The target is a DUF559 domain-containing protein from Plesiomonas shigelloides, and the sequence used may cover just one of its domains. The site is a patch of helices and loops that mixes nonpolar and charged side chains.

Target: MLVMSEIEARRLLGGQSAIKAKPTSDAKNKKAQERKLRSEVFAQLVGLPKPVSEYVFHPTRKWRLDFAWPEYRLALEIHGGVYSGGRHTRGAGFTEDREKMNEAALLGWTVIEATAEQVRSGKLRGWVERALQRRRIGG

Starting nanobody: QVQLQESGGGLVQAGGSLRLSCAASGSISTFNSITWYRQAPGKQREWVATMSNDGDPFYASSVEGRFTLSRDNAKNTVYLQMNSLKPEDTAVYYCNLWLGLRTYWGQGTQVTVSS

Predicted complex (target, then binder):
């Protein structure tokens, strides 16, 4: 019965108010955007069962799911790659991601995938709520 | 078993304000989350704002700074104050409560923002 609390979601977001403008390297800006995106995900999950971050789901491979509810075999994969030059849409990275997703499916996982734009536009929470409801045994 | 009824929607000019209410048939102090969603015609339902039982709210970036979520536990009512409304805020707004793995929905109230 552990749920994502407002305090915990705020703690994950709390560094924003203390952070001043930093030097503008592309790598630092990308890390900041990824932290902000992750925090936006947590904000949308407030009051729902708390997920585990960076969950290793496979018995022999070190693949990680961005957020997981292992007790429900439910996970989230959040893709910021639309702005990263398409690495995960082409080439070896794309192939590896397909293998990861297939193995998750074969192990009984339901993986919800969302882009940064879909998170920002508010679609993620509704998908997660529907997925959690499907895991609840009636009544 | 808990019934929710939204009200306060209507037609308003861009830049205007509306306050939505969500009245519950039982205590709202026990729910894990109180959430407003909205759904525009032809679009998927989108998250607007959430608060936990004892916490400050979180908002979608599209409404932060303009919308305020609040509650009155004594009246079993949740409010969404919407200021500086824009045509893209036009939607049916839904109130949603979570307890454990149970969720409860209102039937929605229409908000139309004219340009």
């Amino acid at each position: 019965m552990l749920v994502m609390s407002e305090i915990e979601a705020r703690r994950l977001l709390g560094g924003q108010s203390a952070i001043k403008a930093k030097p503008t390297s592309d790598a630092k800006n990308k890390k900041a955007q990824e932290r902000k995106l992750r925090s936006e995900v947590f904000a949308q999950l407030v009051g729902l069962p708390k997920p585990v971050s960076e969950y290793v789901f496979h018995p022999t491979r070190k693949w990680r799911l961005d957020f997981a509810w292992p007790e429900y075999r439910l996970a989230l994969e959040i893709h910021g790659g639309v702005y990263s030059g398409g690495r995960h849409t082409r080439g070896a990275g794309f192939t590896e991601d397909r293998e990861k997703m297939n193995e998750a499916a074969l192990l009984g996982w339901t993986v919800i995938e969302a882009t940064a734009e879909q998170v920002r536009s508010g679609k993620l929470r509704g998908w997660v709520e529907r997925a959690l409801q499907r895991r609840r045994i009636g009544g | 078993q808990v019934q929710l009824q939204e009200s306060g929607g209507g037609l308003v000019q861009a830049g205007g304000s509306l306050r939505l209410s969500c009245a519950a048939s039982g205590s709202i102090s026990t729910f894990n989350s109180i959430t407003w969603y909205r759904q525009a015609p032809g679009k998927q339902r989108e998250w607007v704002a959430t608060m936990s039982n004892d916490g400050d709210p979180f908002y979608a970036s599209s409404v932060e700074g303009r919308f305020t979520l609040s509650r009155d536990n004594a009246k079993n009512t949740v409010y969404l104050q919407m200021n500086s409304l824009k045509p893209e805020d036009t939607a049916v707004y839904y109130c949603n409560l979570w307890l454990g793995l149970r969720t409860y929905w209102g039937q929605g109230t229409q908000v139309t923002v004219s340009s």

Numbering runs sequentially along each chain, not by an antibody scheme. Every structure and effect here comes from comparing computed models, and none is measured.

At the start, the binder's framework rests on the target's G122 to E129 stretch. CDR1 and CDR2 lie by target V46 and G47, and CDR3 reaches target L48, L132, Q133 and R136. All edits are to the binder.

## Round 1: P57G

P57, in CDR2, has no lasting contact with the target. With glycine there, computed binding goes up, and the edit is kept.

G57 only grazes target R10, but binder D56 now forms a salt bridge with that arginine and packs on target E6. Removing the rigid proline probably lets the loop settle differently.

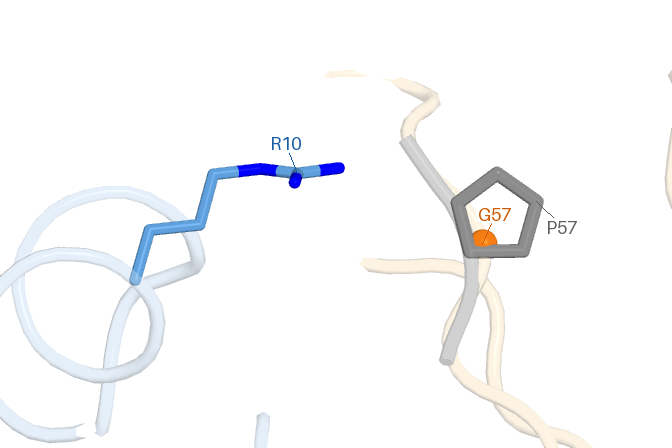
P57G beside target R10, with the old side chain gray, the new one orange and target residues blue. Each close-up shows one of several predicted models, with close polar atoms joined by dashes; the text counts only contacts that most of the models share.

## Round 2: G57E, L101R

G57 grazes target R10. L101, in CDR3, packs on target M1 and R136 and hydrogen-bonds to R136 through its backbone. The variant ranks far lower than the best design so far and is dropped.

No reliable pose emerges. R101 may be repelled by target R136, or the loop may need its glycine.

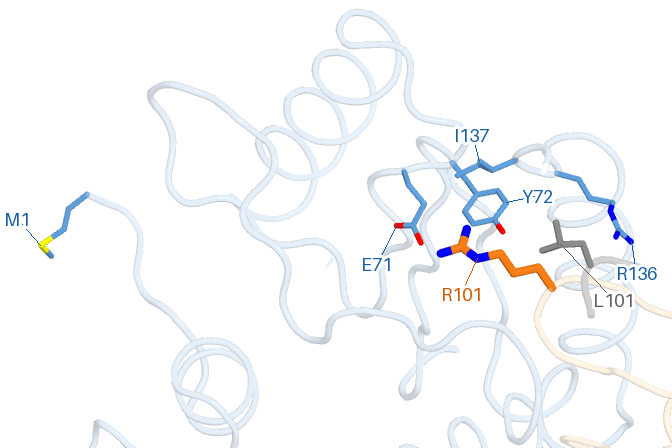
L101R with target M1, E71, Y72, R136 and I137.

## Round 3: N96Y, L101Y

N96, in CDR3, lightly touches target E129, and L101 lies against target M1 and R136. Computed binding falls sharply, so neither edit stays.

The model cannot place this binder with confidence. Two large rings may crowd CDR3.

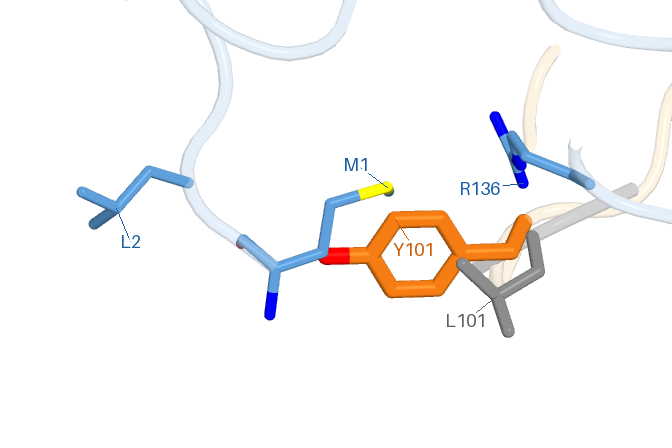
L101Y laid onto the earlier pose, with target M1, L2 and R136.

## Round 4: N32K, S33D, L101V

In CDR1, N32 packs on target V3 and G47, while S33 packs on G47 and hydrogen-bonds to target R125. L101 meets target M1 and R136. This set ranks lower and is discarded.

The pose shifts. K32 loses contact, D33 keeps G47 but not the R125 bond, and V101 packs on target Y72, L132 and R136. Binder T35 and Y37 also lose contacts with R125, so a loosened hold on that arginine may be the cost.

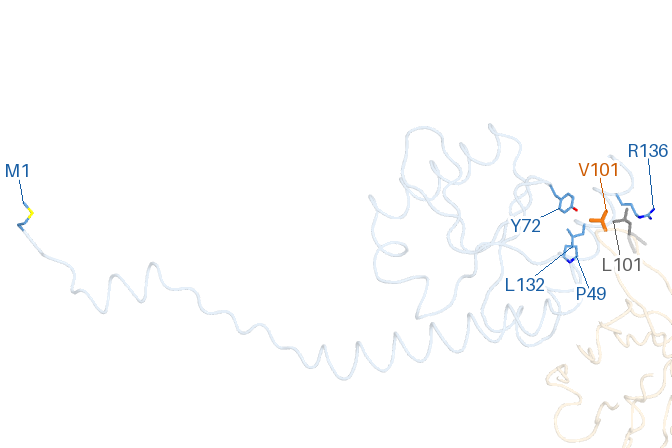
L101V with target M1, P49, Y72, L132 and R136.

## Round 5: W98F

W98, in CDR3, packs on target L48, P49, E129 and L132 and hydrogen-bonds to E129. Computed binding goes down steeply, and tryptophan stays.

F98 keeps the three nonpolar partners but loses E129, and binder E46 and T50 lose their packing too. Phenylalanine has no ring NH to donate, which may matter in a design where binder N96 hardly reaches E129.

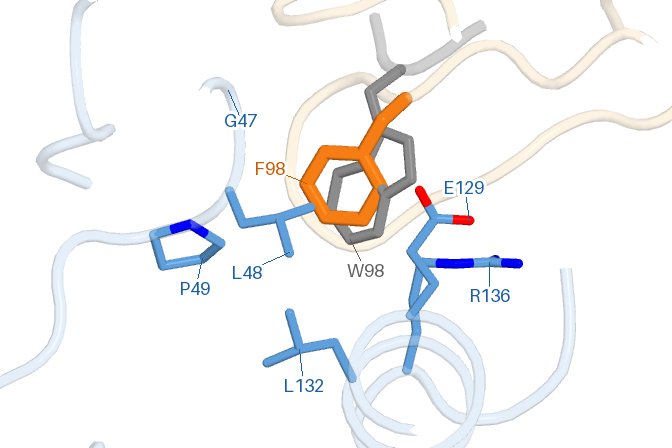
W98F with target G47, L48, P49, E129, L132 and R136.

## Round 6: S52L, G100P, R102S

S52, in CDR2, brushes target E6 and V46. In CDR3, G100 has no stable contact and R102 brushes target R136. The trio ranks far lower and is set aside.

There is no dependable pose, and such faint original contacts do not explain why.

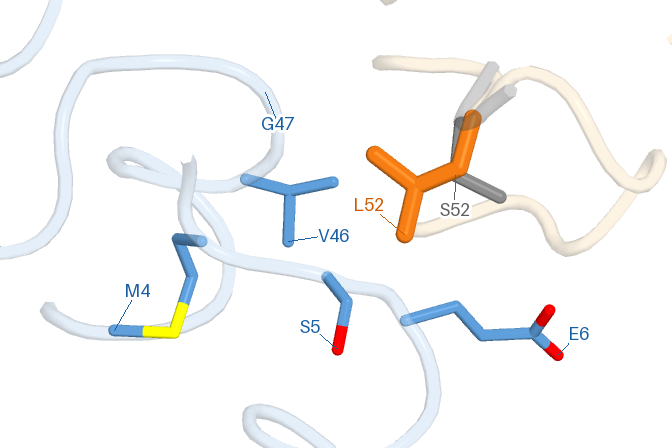
S52L laid onto the earlier pose, with target M4, S5, E6, V46 and G47.

## Round 7: S33F, L101Y

S33 touches target G47 and bonds to target R125, and L101 packs on target M1 and R136. A large drop in computed binding follows, and both edits are left behind.

The pose is uncertain, as it was with Y101 in round 3. Either ring could be too bulky.

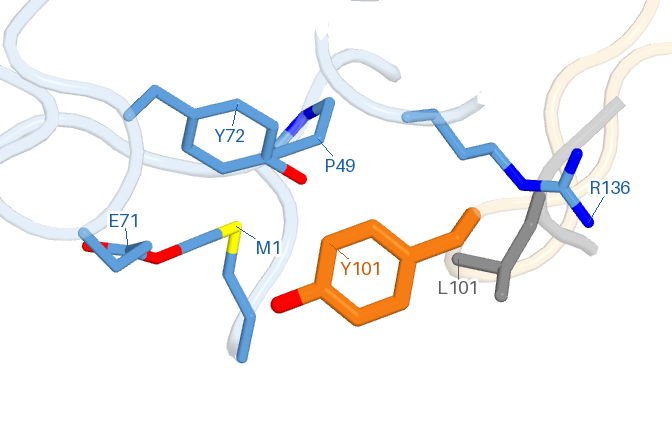
L101Y with target M1, P49, E71, Y72 and R136.

## Round 8: T50M, W98Y

T50, in CDR2, packs on target V46, and W98 sits among target L48, P49, E129 and L132. The pair ranks far below the best design so far and is not kept.

No convincing pose forms. Methionine may overfill the space by V46, or the tyrosine hydroxyl may suit its largely nonpolar surroundings poorly.

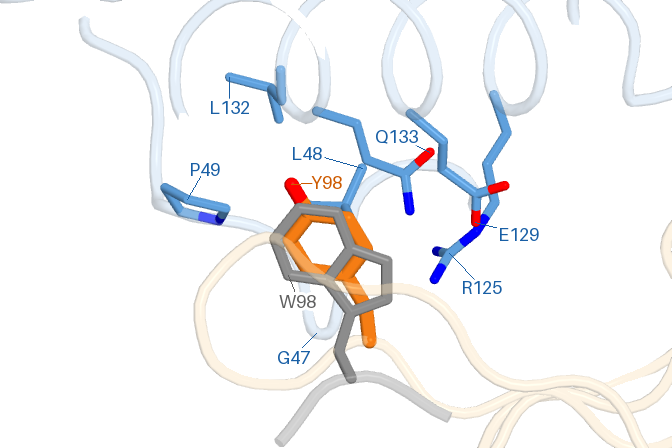
W98Y with target G47, L48, P49, R125, E129, L132 and Q133.

## Round 9: F58Y, G100R, T103A

F58, in CDR2, packs on target E6, A9, R10, A43 and V46. In CDR3, G100 makes no regular contact and T103 hydrogen-bonds to target Q133. The variant ranks higher, and all three edits carry forward.

Y58 keeps A43 and V46, R100 grazes target R136, and A103 grazes target E129 and Q133. Binder N96 gains a hydrogen bond to E129, while binder D54 and D56 no longer sit close to the like-charged target E6. These indirect changes may explain the gain, which cannot be assigned to one edit.

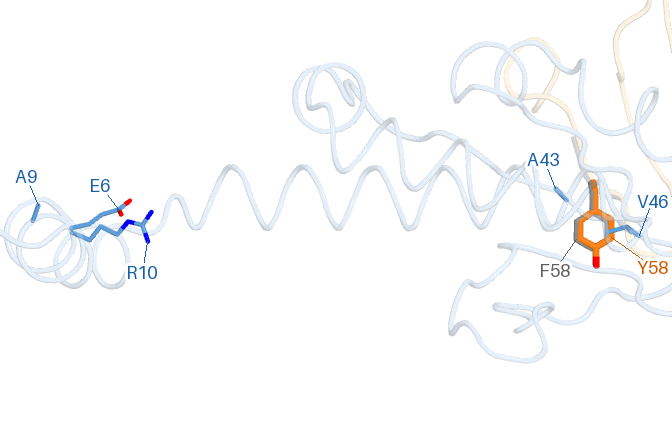
F58Y with target E6, A9, R10, A43 and V46.

## Round 10: N32V

N32 packs on target G47. Valine sends computed binding far down, so asparagine remains.

V32 loses contact and the pose moves, breaking the bond from binder S33 to target R125 and the packing of binder Y37 on target G126. Asparagine may help hold CDR1 in a shape that seats the binder.

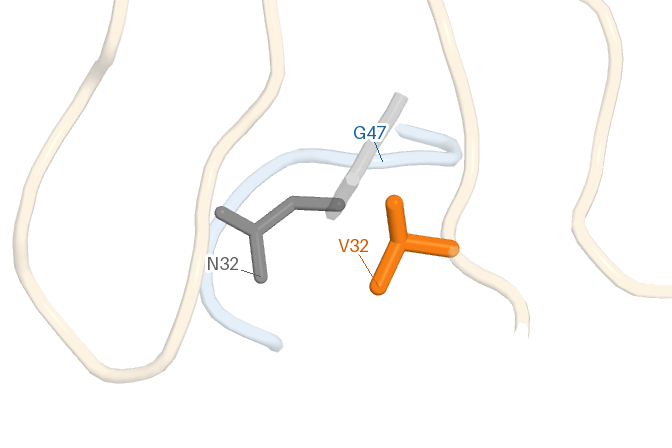
N32V beside target G47.

## Round 11: S52Q, Y58S, L101I

S52 skims target V46, Y58 packs on target A43 and V46, and L101 packs on target P49 and R136. The result ranks much lower and is dropped.

The binder has no trustworthy placement. Losing the ring at 58 is one plausible cause, though the other edits may contribute.

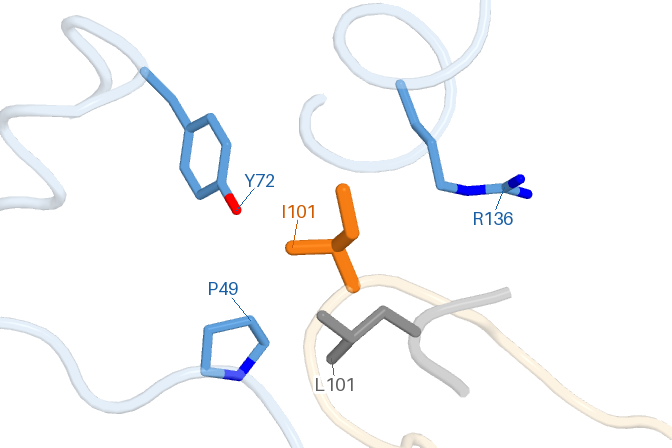
L101I with target P49, Y72 and R136.

## Round 12: S52D

S52 makes only slight contact with target V46. With aspartate, computed binding goes down heavily, and serine stays.

Again the pose is unresolved. A charge may fit badly beside nonpolar V46. Since all three variants that enlarge this serine lose their pose, space may also be tight.

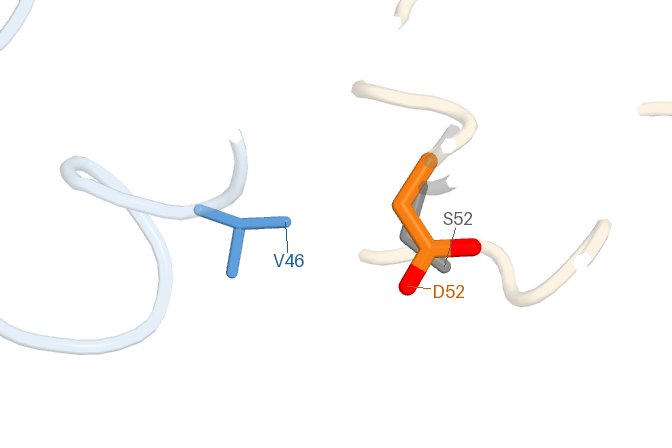
S52D laid onto the earlier pose, with target V46.

## Round 13: N32Q, R100G

N32 rests on target G47, and R100 just reaches target R136. This pair ranks far lower and is discarded.

Q32 loses contact, and G100 brushes target P49. The pose shifts, shedding the same contacts with target R125 and G126 as in round 10. That resemblance points to position 32, without isolating it.

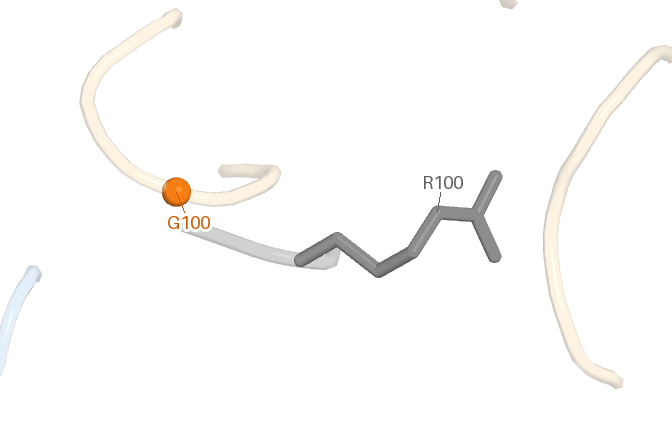
R100G with the old binder laid onto the new pose, and no target residue near enough to draw.

## Round 14: S33H

S33 hydrogen-bonds to target R125. Computed binding drops a long way with histidine, and the edit is not kept.

H33 packs on target V46 and G47 in place of that bond, while binder Y37, Q44 and W47 lose packing on target G126, K123 and A43, respectively. The larger side chain probably pushes the framework out of its seat.

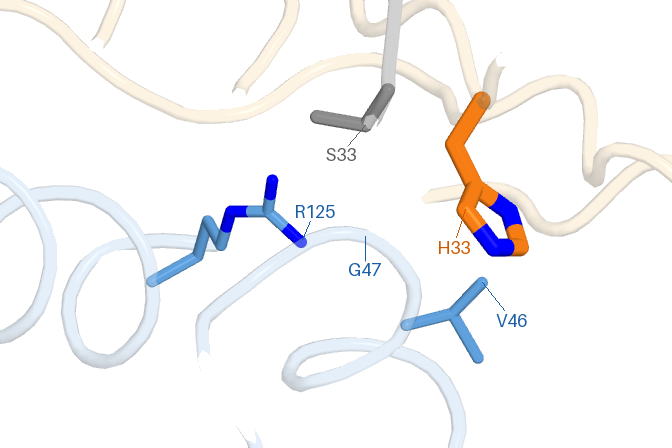
S33H with target V46, G47 and R125.

## Round 15: F31K, W98F

F31, in CDR1, has no persistent target contact. W98 packs on target L48, E129, L132 and Q133 and hydrogen-bonds to E129. The design ranks higher and becomes the best design so far.

K31 stays clear of the target, and F98 packs on target L48, P49, E129 and L132. Binder T35 gains packing on target R125 as S33 loses its bond there. W98F alone fared badly in round 5, but binder N96 now bonds to E129, perhaps making the tryptophan NH dispensable. K31 could also help indirectly, so neither edit takes sole credit.

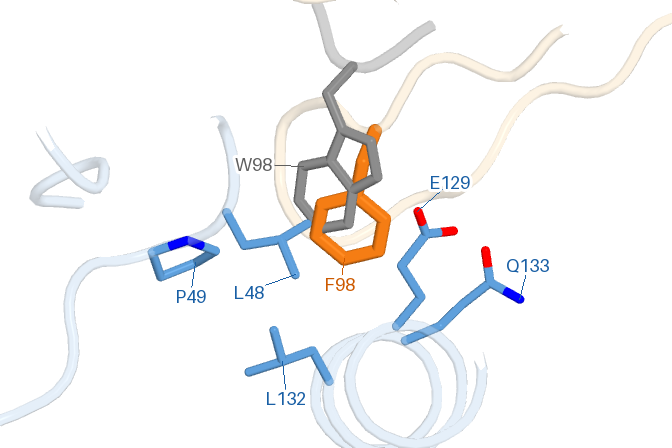
W98F with the old binder laid onto the new pose, showing target L48, P49, E129, L132 and Q133.

## Round 16: N96G, F98L, L101F

N96 hydrogen-bonds to target E129. F98 packs on target L48, P49, E129 and L132, and L101 on target M1, Y72, L132 and R136. Computed binding goes far down, and the edits are dropped.

G96 loses contact, L98 trades P49 and E129 for target Q133, and F101 trades M1 for P49. With neither 96 nor 98 engaging E129, CDR3 probably loses an anchor.

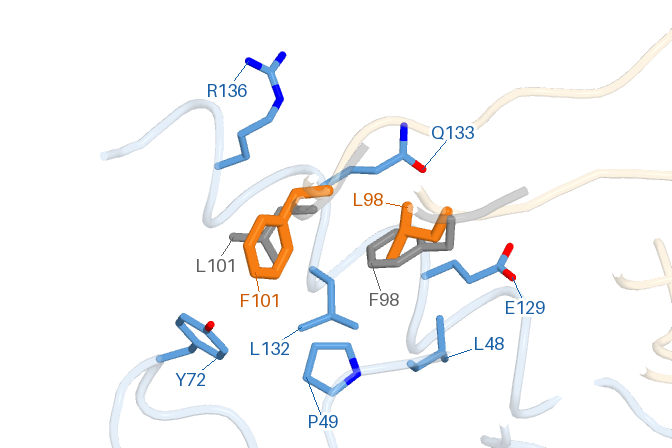
L101F and F98L with target L48, P49, Y72, E129, L132, Q133 and R136.

## What this target wants

The round 15 design is the best overall. It carries F31K, P57G, F58Y, W98F, G100R and T103A, and it ranks far higher than the start, with a confidently predicted interface.

Final design: QVQLQESGGGLVQAGGSLRLSCAASGSISTKNSITWYRQAPGKQREWVATMSNDGDGYYASSVEGRFTLSRDNAKNTVYLQMNSLKPEDTAVYYCNLFLRLRAYWGQGTQVTVSS

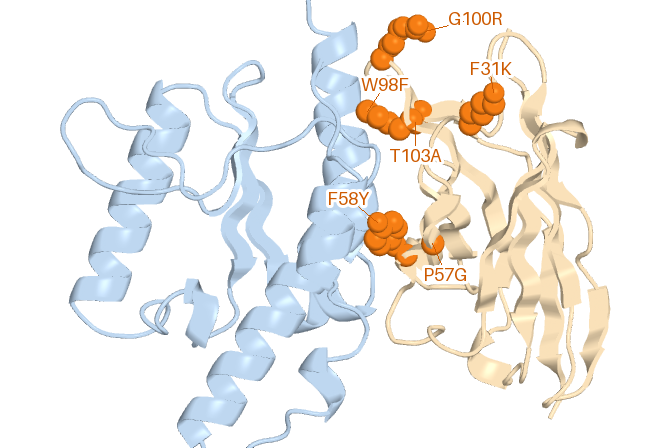
The final complex, with the target pale blue, the binder pale orange and side chains that differ from the start as orange spheres.

The predictions favor an aromatic framework face, with binder Y37 and W47 covering target G122, R125, G126 and E129. They also favor polar partners for the central charges: binder T35 and T50 bond to R125, and binder Y37 and N96 to E129.

In CDR3, they favor an aromatic ring at 98 against target L48, P49 and L132, with phenylalanine succeeding only in a design where N96 bonds to E129. Leucine suits 101, near target Y72 and R136, although its replacements were never tried alone. In CDR2, the preference is for a flexible glycine at 57 and a ring at 58 over target A43 and V46.

The models argue against replacing binder N32, adding bulk or charge at 33 or 52, and leaving target E129 without a hydrogen bond from CDR3.